A pair of neighbouring phenylalanines gives this site its character: two aromatic rings side by side on a helix, offering a binder a greasy surface with little to hydrogen bond to except backbone. They belong to an SCP2 domain-containing protein from Myxococcota, and the sequence used here may be one domain of it. The binder is a nanobody, a single antibody domain that reaches its target mainly through three loops, CDR1 to CDR3.

Target sequence: MWVMTTAREIMNDAQAKIQQKPDEARLVGAIYKFVLEGDDGGTWIVDLTDSPSVEERDGESPCTIKMSTSDFVSMMTGSESPQVLFFAGKLHIDGDVMLALRLQSLRQLLSS

Starting nanobody: EVQLVESGGGLVQAGGSLRLSCVASGITLSGRFLAWYRQPPGNERDWVATIWNDRIKYADSVKGRFTVSRDNAKNTLYLQMNSLEPEDTATYYCWDLEENIWGQGTLVTVSS

Predicted complex (target, then binder):
């Protein structure tokens, strides 16, 4: 039985988890824009600052991450690291690379 | 105390070369995720290059002209800059992902 294997399911779960653990979300202290390509793709704003939220919308962000939905699922489920995906050219960053490469903290938050 | 200290900047004619150094204390650079950034006068900070283990990635604007290397015995990260252009004028910083620190930077000025 598969449990939450789509990007949309992961984003919905992320919203629920950051609402349960807003202080932990604020420790990341960043805003990310995810542009996910492929089936079940879209654009999300993941705001981990004062009022944490995950919303499917476009907006301004210091860091935009572009990747396939399948690579996003692999990253968020722990099958791949953001660093490996970055060096393989499967995770594209527009903006602040330092913020993008700290996605390990986001994954750790969501897998607790 | 963890510190990164950049050096090697200066005034150079267009077409010239410089090698920047980033000496670390309090951490060992071997195997770490490290980057070079630059901030042109009056502009935002730009990513230049990243090294992790044996993998190196460069911004398009510097590919073929800049080379990153690391000397683990000297605990030093280098940026060799060749074929310098006036647009390369900036303060250059090195950055460590794990500690999320950078130094005070070293100024490179390229005159036409």
């Amino acid at each position: 039985m598969w449990v939450m294997t789509t990007a949309r399911e992961i984003m919905n779960d992320a919203q629920a988890k950051i609402q349960q653990k807003p202080d932990e979300a604020r420790l990341v202290g960043a805003i990310y824009k995810f542009v996910l390509e492929g089936d079940d793709g879209g654009t999300w704003i993941v705001d981990l600052t004062d009022s944490p939220s995950v919303e499917e919308r476009d907006g301004e962000s210091p860091c935009t991450i572009k990747m396939s939905t399948s690579d996003f699922v692999s990253m968020m489920t722990g099958s791949e690291s953001p660093q490996v995906l970055f060096f393989a050219g499967k995770l594209h960053i527009d903006g602040d690379v330092m913020l993008a490469l700290r996605l390990q903290s986001l994954r750790q938050l969501l897998s607790s | 105390e963890v510190q990164l200290v950049e050096s090697g900047g200066g005034l150079v004619q267009a077409g010239g070369s410089l090698r920047l150094s980033c000496v670390a204390s309090g951490i060992t650079l071997s195997g770490r995720f490290l980057a070079w950034y630059r901030q042109p006068p009056g502009n935002e900070r730009d990513w230049v290059a990243t090294i992790w283990n044996d993998r190196i990635k460069y911004a398009d604007s510097v590919k073929g002209r800049f080379t990153v290397s690391r000397d683990n015995a000297k605990n030093t990260l280098y940026l060799q800059m060749n074929s310098l252009e006036p647009e390369d004028t900036a303060t250059y910083y090195c950055w460590d992902l794990e500690e999320n620190i950078w130094g005070q930077g070293t100024l490179v000025t390229v005159s036409s």

Every structure and every outcome below is a computed prediction of interface quality, with no laboratory evidence behind it. Whether any of these designs really binds is unknown. Residues are numbered sequentially along each chain, not by an antibody scheme.

The phenylalanines are the target's Phe86 and Phe87. In the starting model, the nanobody's Phe33 (CDR1) and Thr50, Trp52, Arg55 and Lys57 (CDR2) gather around them, and Trp52 also reaches the target's Gln83 and Val84. Framework residues Tyr37, Trp47 and Trp102, with Trp95 of CDR3, cover the target's Val97 and Met98, while Leu97 of CDR3 sits on the target's Leu101. This nanobody is the first template. Each mutant is compared with the current template, and replaces it only if it scores higher.

Mutant 1: positions 52 and 97

This mutant carries lysine in place of Trp52 and phenylalanine in place of Leu97. In the template, Trp52 lies against the target's Gln83, Val84 and Phe87, and Leu97 against its Leu101. The pair scores below the template, which is retained. The model finds no dependable placement for the mutant, so new contacts cannot be read. Lysine gives up tryptophan's broad aromatic surface, a plausible cause, but the two substitutions are not separated.

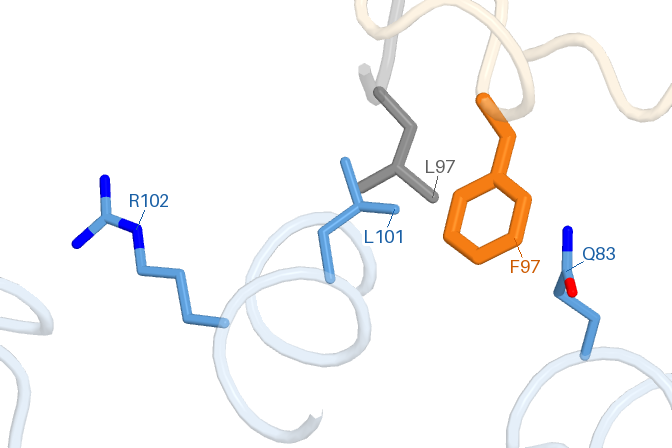
Phenylalanine in place of Leu97 (old side chain gray, new one orange), with the target's Gln83, Leu101 and Arg102 in blue. Throughout, dashed lines are the polar contacts of just the one model drawn; the text goes by what most predictions agree on, which may be fewer bonds.

Mutant 2: positions 55 and 57

Two CDR2 substitutions come together: lysine in place of Arg55, which rests on the target's Phe87, and tyrosine in place of Lys57, which touches Phe86 and Phe87 and hydrogen bonds through its side chain to the backbone of Phe86. The mutant is predicted to be deleterious, and the template stands. Its binding pose is unreliable. Perhaps tyrosine's bulky ring fits poorly where a slender lysine sat, though the Arg55 substitution could contribute.

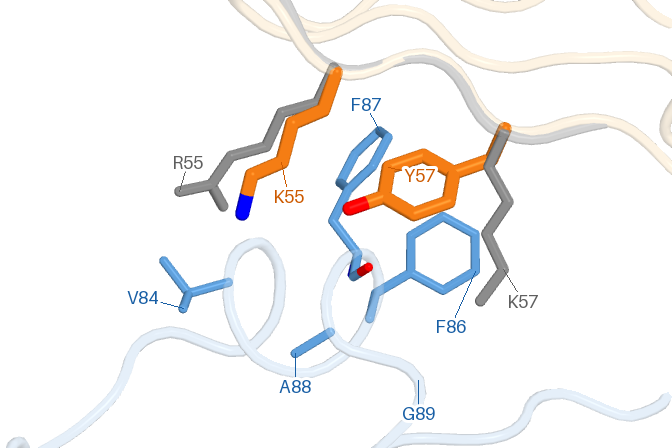
Tyrosine in place of Lys57 and lysine in place of Arg55, laid onto the earlier pose, near the target's Val84, Phe86, Phe87, Ala88 and Gly89.

Mutant 3: positions 51 and 98

Here proline stands in place of Ile51 and valine in place of Glu98. Neither old residue does much at the interface: Ile51 only grazes the target's Phe87, and Glu98 has no lasting contact. Even so, the mutant scores below the template, which stays in use. No trustworthy pose emerges, and the template's sparse contacts at these positions do not explain the loss.

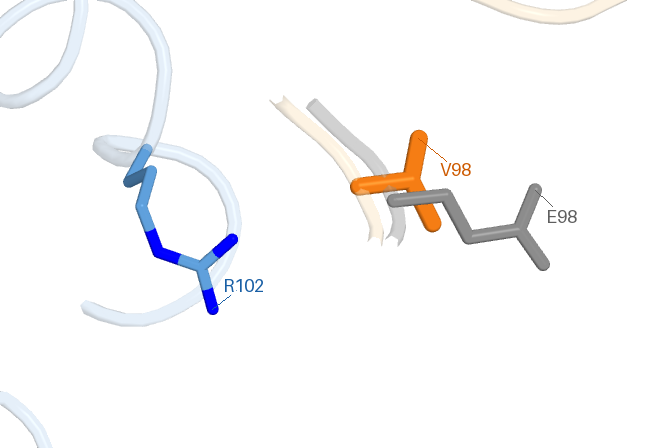
Valine in place of Glu98, laid onto the earlier pose, with the target's Arg102.

Mutant 4: positions 33 and 55

Tryptophan in place of Phe33 enlarges a CDR1 side chain that touches the target's Gln83, Phe86, Phe87 and Leu101. Tyrosine in place of Arg55 changes the CDR2 residue resting on Phe87. Together they are predicted to be deleterious, and the template is unchanged. The mutant's placement is uncertain. One inference is that tryptophan is too large for the space phenylalanine fills, but tyrosine also removes a positive charge, and either could matter.

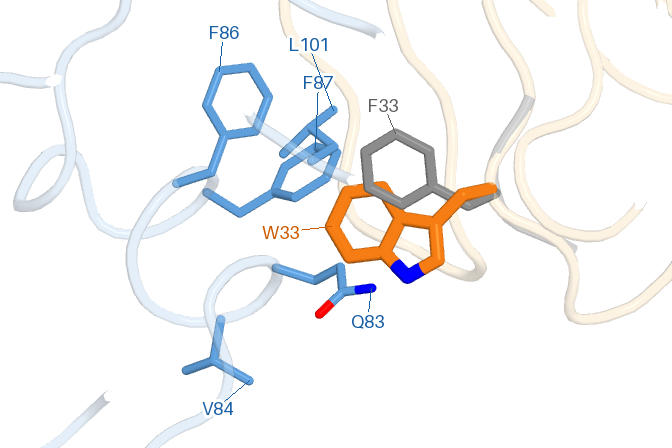
Tryptophan in place of Phe33, laid onto the earlier pose, with the target's Gln83, Val84, Phe86, Phe87 and Leu101.

Mutant 5: positions 50 and 98

Valine in place of Thr50 alters a CDR2 residue set against the target's Phe86 and Phe87; aspartate in place of Glu98 shortens an acidic CDR3 side chain that has no steady contact. This mutant scores above the template and becomes the new one. Val50 keeps both phenylalanine contacts, and Asp98 now brushes the target's Gln83 and Gln104. Elsewhere, Tyr37 loses its hydrogen bond to the backbone of Met98, and Trp47 its contact with Phe86. Nonpolar valine plausibly suits the aromatic rings better than threonine, though aspartate's share is unknown.

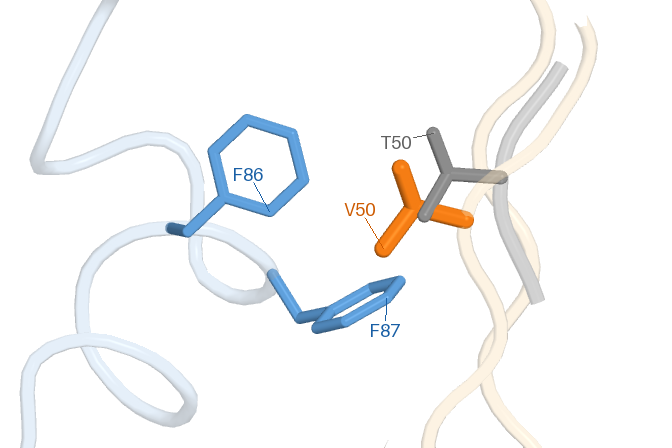
Valine in place of Thr50, facing the target's Phe86 and Phe87.

Mutant 6: positions 55 and 97

Lysine in place of Arg55 returns, now alongside valine in place of Leu97. Arg55 still rests on the target's Phe87 and Leu97 on its Leu101. The substitutions are together predicted to be strongly beneficial, and the mutant becomes the template. Lys55 and Val97 keep the old contacts. The backbones of Val97 and Asp98 each gain a hydrogen bond to the target's Arg102, and Asp98 settles against Gln104. Smaller valine may let CDR3 sit closer, but lysine's contribution is not isolated.

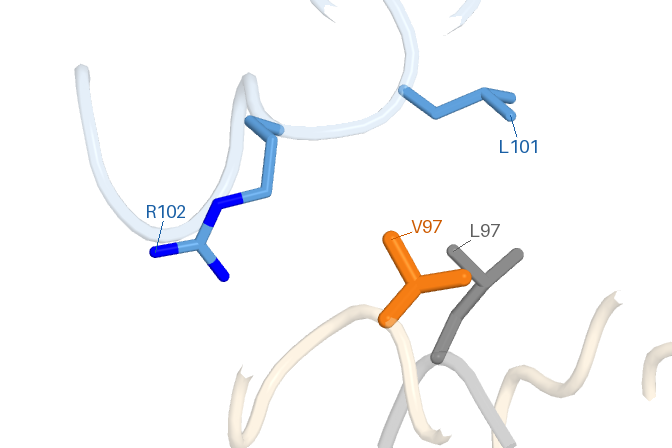
Valine in place of Leu97, with the target's Leu101 and Arg102.

Mutant 7: positions 55 and 100

Glutamate in place of Lys55 reverses the charge of a residue lying on the target's Phe87. Aspartate in place of Asn100 adds a negative charge in CDR3, where asparagine touches the target's Arg102. The mutant scores far below the template, which is kept. It has no pose worth interpreting. Losing the positive charge at position 55 is a possible cause; an acid near Arg102 might have been expected to help, so the contacts leave the result partly unexplained.

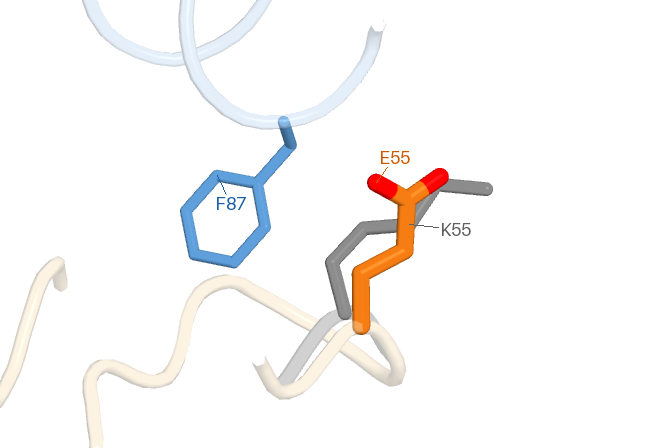
Glutamate in place of Lys55, with the target's Phe87.

Mutant 8: positions 57 and 95

Arginine in place of Lys57 keeps a positive charge beside the target's Phe86 and Phe87, where lysine also hydrogen bonds to the backbone of Phe86. Tyrosine in place of Trp95 trims a CDR3 ring system that spans the target's Met98, Leu101 and Arg102. A strongly deleterious effect is predicted, so the template remains. The interface is no longer modelled dependably. Tyrosine's smaller surface may cover those three residues less well, although arginine's role cannot be excluded.

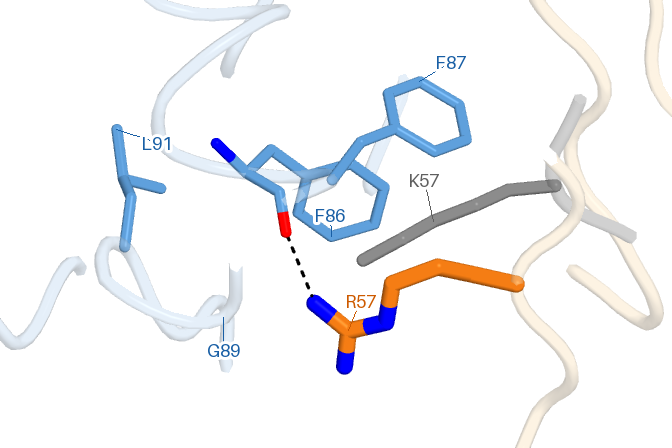
Arginine in place of Lys57, near the target's Phe86, Phe87, Gly89 and Leu91.

Mutant 9: positions 51 and 56

Leucine in place of Ile51 and threonine in place of Ile56 both fall in CDR2, where each isoleucine has only a slight contact with the target's Phe87. The mutant scores above the template and replaces it. Leu51 has no steady contact with the target, and Thr56 still just skims Phe87. These contacts do not account for the gain, and neither substitution can be credited alone.

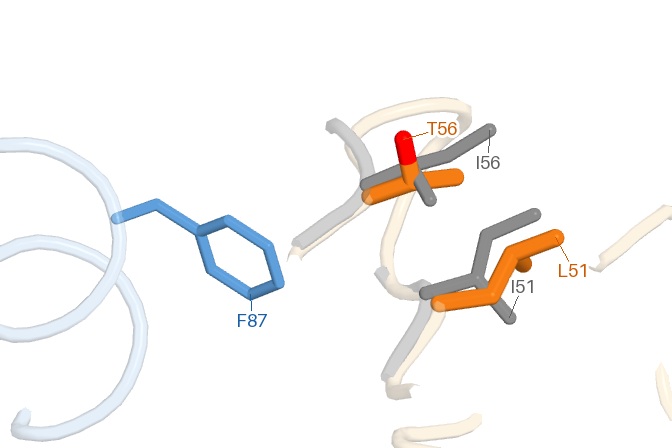
Threonine in place of Ile56 and leucine in place of Ile51, with the target's Phe87.

Mutant 10: positions 33 and 52

Two aromatic residues are replaced at once: histidine in place of Phe33, which touches the target's Gln83, Phe87 and Leu101, and asparagine in place of Trp52, which covers Gln83, Val84 and Phe87. Far below the template is where this mutant scores, and the template carries on. No firm pose is recovered. Both new side chains are smaller and more polar, a likely mismatch for a surface centred on Phe87.

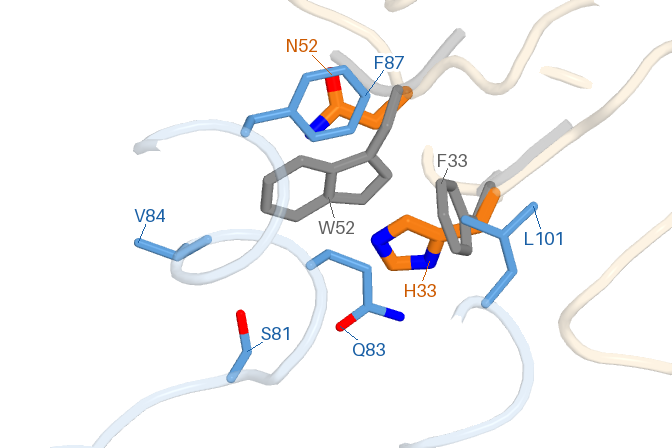
Histidine in place of Phe33 and asparagine in place of Trp52, laid onto the earlier pose, with the target's Ser81, Gln83, Val84, Phe87 and Leu101.

Mutant 11: positions 52 and 57

Leucine now stands in place of both Trp52 and Lys57. Trp52 covers the target's Gln83, Val84 and Phe87, while Lys57 lies along Phe86 and Phe87. The double substitution is predicted to be strongly deleterious; the template does not change. The modelled placement is again unreliable. Leucine is nonpolar, so greasiness alone seems not to be enough here: tryptophan's aromatic breadth and lysine's charge are both gone.

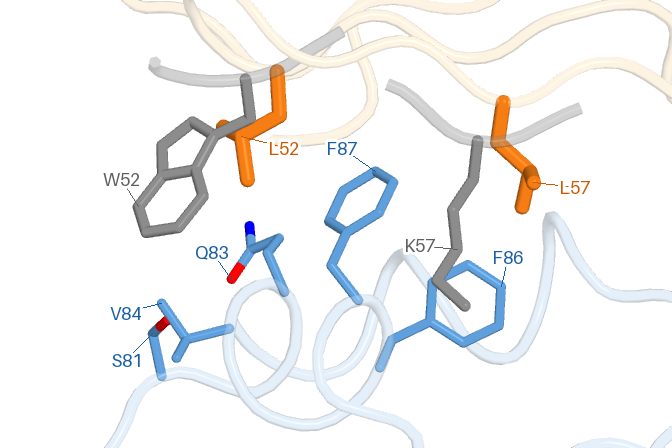
Leucine in place of Trp52 and of Lys57, with the target's Ser81, Gln83, Val84, Phe86 and Phe87.

Mutant 12: positions 50 and 52

Methionine in place of Val50 lengthens a side chain nestled among the target's Phe86, Phe87 and Leu101. Glutamine in place of Trp52 puts a polar chain where tryptophan meets Gln83, Val84 and Phe87. The mutant scores far below the template, which is retained, and its pose cannot be trusted. Methionine may be too long for valine's place, and glutamine lacks the aromatic surface; the two effects remain entangled.

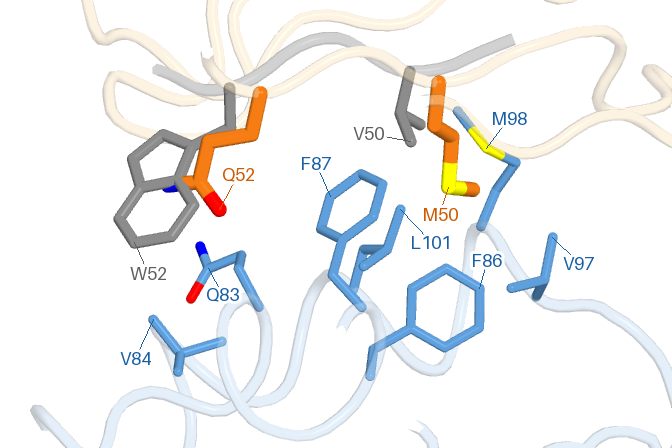
Methionine in place of Val50 and glutamine in place of Trp52, with the target's Gln83, Val84, Phe86, Phe87, Val97, Met98 and Leu101.

Mutant 13: positions 50 and 57

Serine in place of Val50, which touches the target's Phe86, Phe87 and Leu101, is joined by arginine in place of Lys57, which touches Phe86 and Phe87. The prediction is strongly deleterious, and the template holds. Ser50 keeps only Phe87. Arg57 retains both phenylalanines and adds a side-chain hydrogen bond to the backbone of Phe86, yet Val97 and Asp98 lose their backbone hydrogen bonds to Arg102, and Asp98 its bond to Gln83. Small, polar serine probably fills the greasy spot poorly.

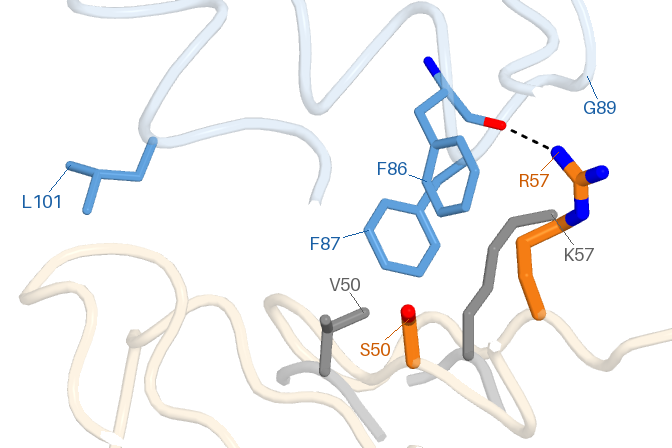
Arginine in place of Lys57 and serine in place of Val50, with the target's Phe86, Phe87, Gly89 and Leu101.

Mutant 14: positions 55 and 97

Aspartate in place of Lys55 again puts an acid on the target's Phe87, and alanine in place of Val97 shrinks the residue that meets Leu101 and hydrogen bonds through its backbone to Arg102. The mutant scores far below the template, which stays. Asp55 still touches Phe87, but Ala97 scarcely meets Leu101 and its backbone bond is gone. Alanine is probably too small to cover Leu101, while the charge reversal may add to the harm.

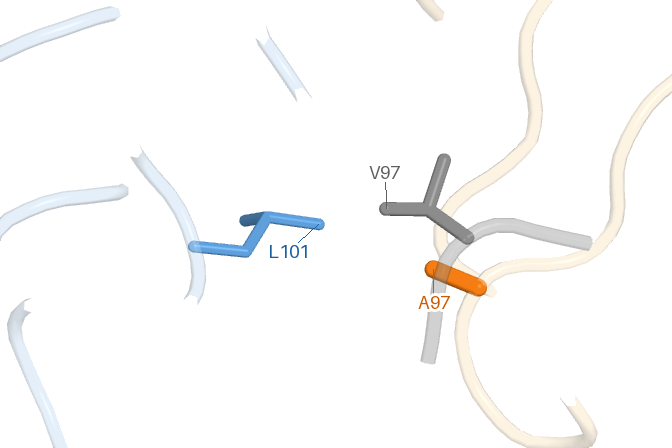
Alanine in place of Val97, with the old binder laid onto the new pose, beside the target's Leu101.

Mutant 15: positions 56 and 98

Isoleucine returns in place of Thr56, a residue at the edge of the target's Phe87. Serine takes the place of Asp98, which hydrogen bonds to Gln83, bonds through its backbone to Arg102 and lies against Gln104. Predicted to be strongly deleterious, the mutant leaves the template in place. Ile56 touches Phe87 as lightly as threonine did, whereas Ser98 merely skirts Gln83 and Ser105. The loss of aspartate's negative charge near Arg102 is a reasonable suspect.

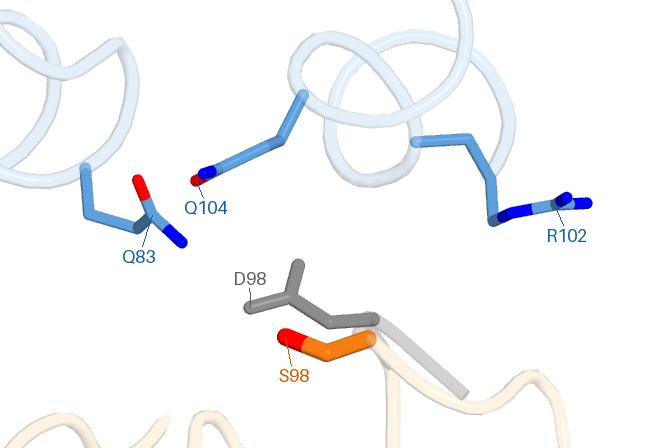
Serine in place of Asp98, with the target's Gln83, Arg102 and Gln104.

Mutant 16: positions 52 and 97

Leucine in place of Trp52 is tried with a different partner, leucine in place of Val97. Trp52 covers the target's Gln83, Val84 and Phe87; Val97 sits on Leu101 and bonds through its backbone to Arg102. The mutant scores far below the template, so nothing is carried forward. Its pose is not dependable. Loss of the aromatic surface at position 52 is the simplest inference, with the larger side chain at 97 a possible second factor.

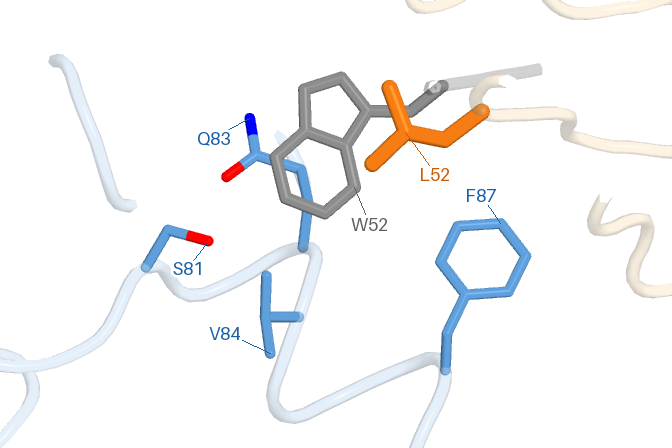
Leucine in place of Trp52, with the target's Ser81, Gln83, Val84 and Phe87.

Mutant 17: positions 56 and 97

Leucine in place of Thr56 changes the residue skimming the target's Phe87, and glutamate in place of Val97 brings a charge to the contact with Leu101. A strongly deleterious effect is predicted, and the template persists. Leu56 touches Phe87 no more than threonine did. Glu97 stays on Leu101 but loses the backbone bond to Arg102, and Asp98 loses its contacts with Gln83, Arg102 and Gln104. A charged side chain against leucine is a likely, though unisolated, cause.

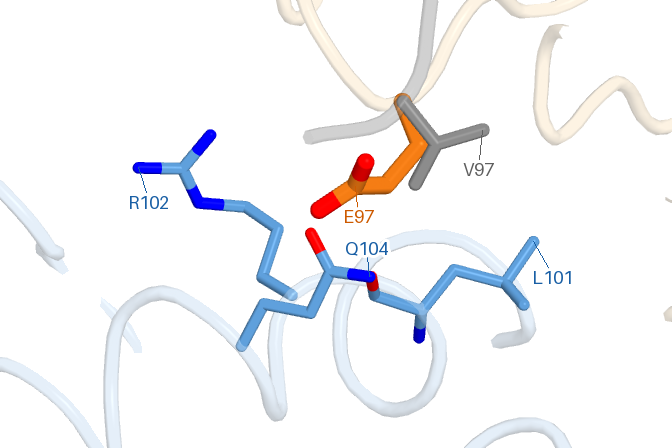
Glutamate in place of Val97, with the target's Leu101, Arg102 and Gln104.

Mutant 18: positions 98 and 99

Neighbouring acids in CDR3 change together: glutamine in place of Asp98, which engages the target's Gln83, Arg102 and Gln104, and aspartate in place of Glu99, which barely reaches Arg102. The mutant scores far below the template, which remains. Neither new residue holds a steady contact. Glutamine is longer than aspartate and uncharged, which may cost the fit beside Arg102.

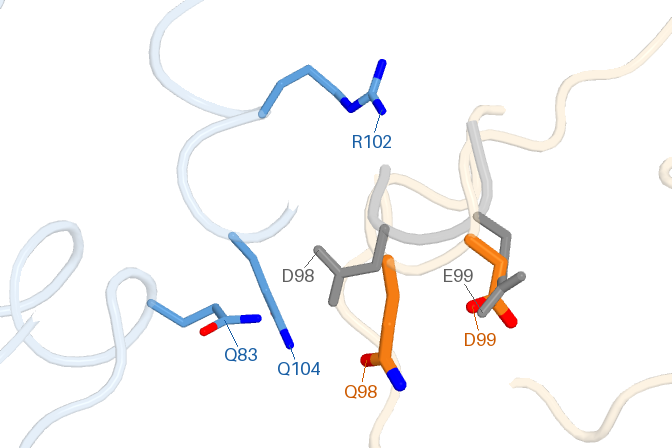
Glutamine in place of Asp98 and aspartate in place of Glu99, with the target's Gln83, Arg102 and Gln104.

Mutant 19: positions 33 and 95

Tryptophan in place of Phe33 reappears, with leucine in place of Trp95. Phe33 touches the target's Gln83, Phe87 and Leu101; Trp95 spans Met98, Leu101 and Arg102. The pair is predicted to be strongly deleterious, and the template is kept. The whole binder shifts. Trp33 meets Gln83, Phe86 and Phe87 but not Leu101, and Leu95 retains only Met98. Tyr37 gains hydrogen bonds to the target's Asp96 and the backbone of Met98, without rescuing the score. Leucine's smaller surface may explain part of the loss.

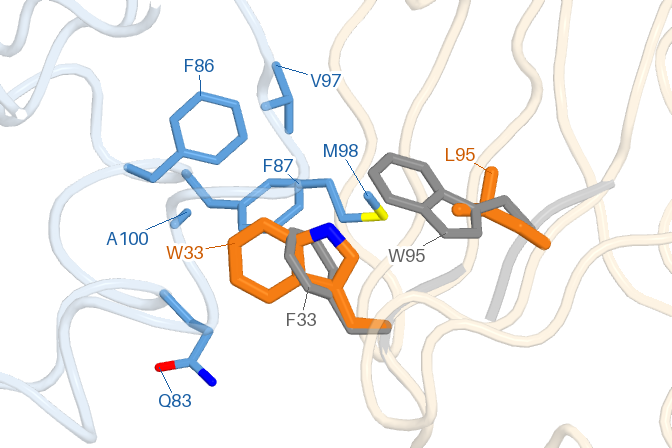
Tryptophan in place of Phe33 and leucine in place of Trp95, with the old binder laid onto the new pose, near the target's Gln83, Phe86, Phe87, Val97, Met98 and Ala100.

The resulting design

The highest-scoring design is mutant 9. It differs from the starting nanobody by Val50, Leu51, Lys55, Thr56, Val97 and Asp98, and is predicted to be far better, with a confidently modelled interface.

Final nanobody: EVQLVESGGGLVQAGGSLRLSCVASGITLSGRFLAWYRQPPGNERDWVAVLWNDKTKYADSVKGRFTVSRDNAKNTLYLQMNSLEPEDTATYYCWDVDENIWGQGTLVTVSS

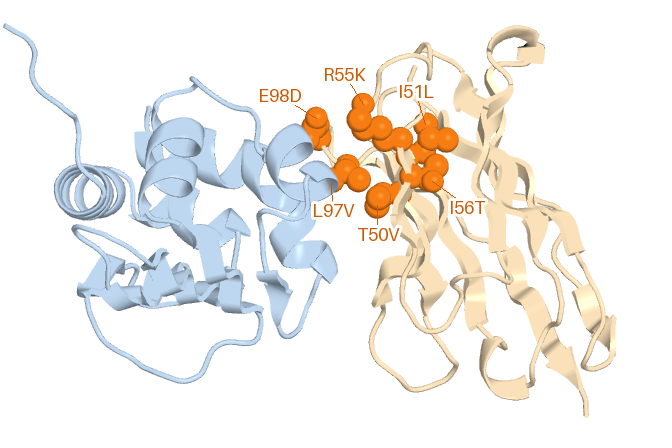
The whole final complex, with the target pale blue, the binder pale orange and the side chains that differ from the start shown as orange spheres.

What this target wants from a binder

The predictions favor broad aromatic side chains on the nanobody at 33, 52 and 95: phenylalanine at 33, over the target's Gln83, Phe87 and Leu101, and tryptophan at 52 and 95. Every replacement tried there scores lower, though always with a partner. Position 50 favors a compact nonpolar residue against Phe86, Phe87 and Leu101; valine does better than threonine, methionine or serine in the pairs tested.

At 55, a positive charge over Phe87 looks safest, since the mutants with tyrosine or an acid there all fall. Lysine at 57 is best left alone: tyrosine, leucine and arginine all appear in losing pairs. In CDR3, valine at 97 fits Leu101 while its backbone bonds to Arg102, and aspartate at 98 engages Gln83, Arg102 and Gln104. The predictions advise against bulkier, smaller or charged residues at 97, and against uncharged ones at 98. Leucine at 51 and threonine at 56 accompany a gain that their contacts do not explain, so they are weaker guides.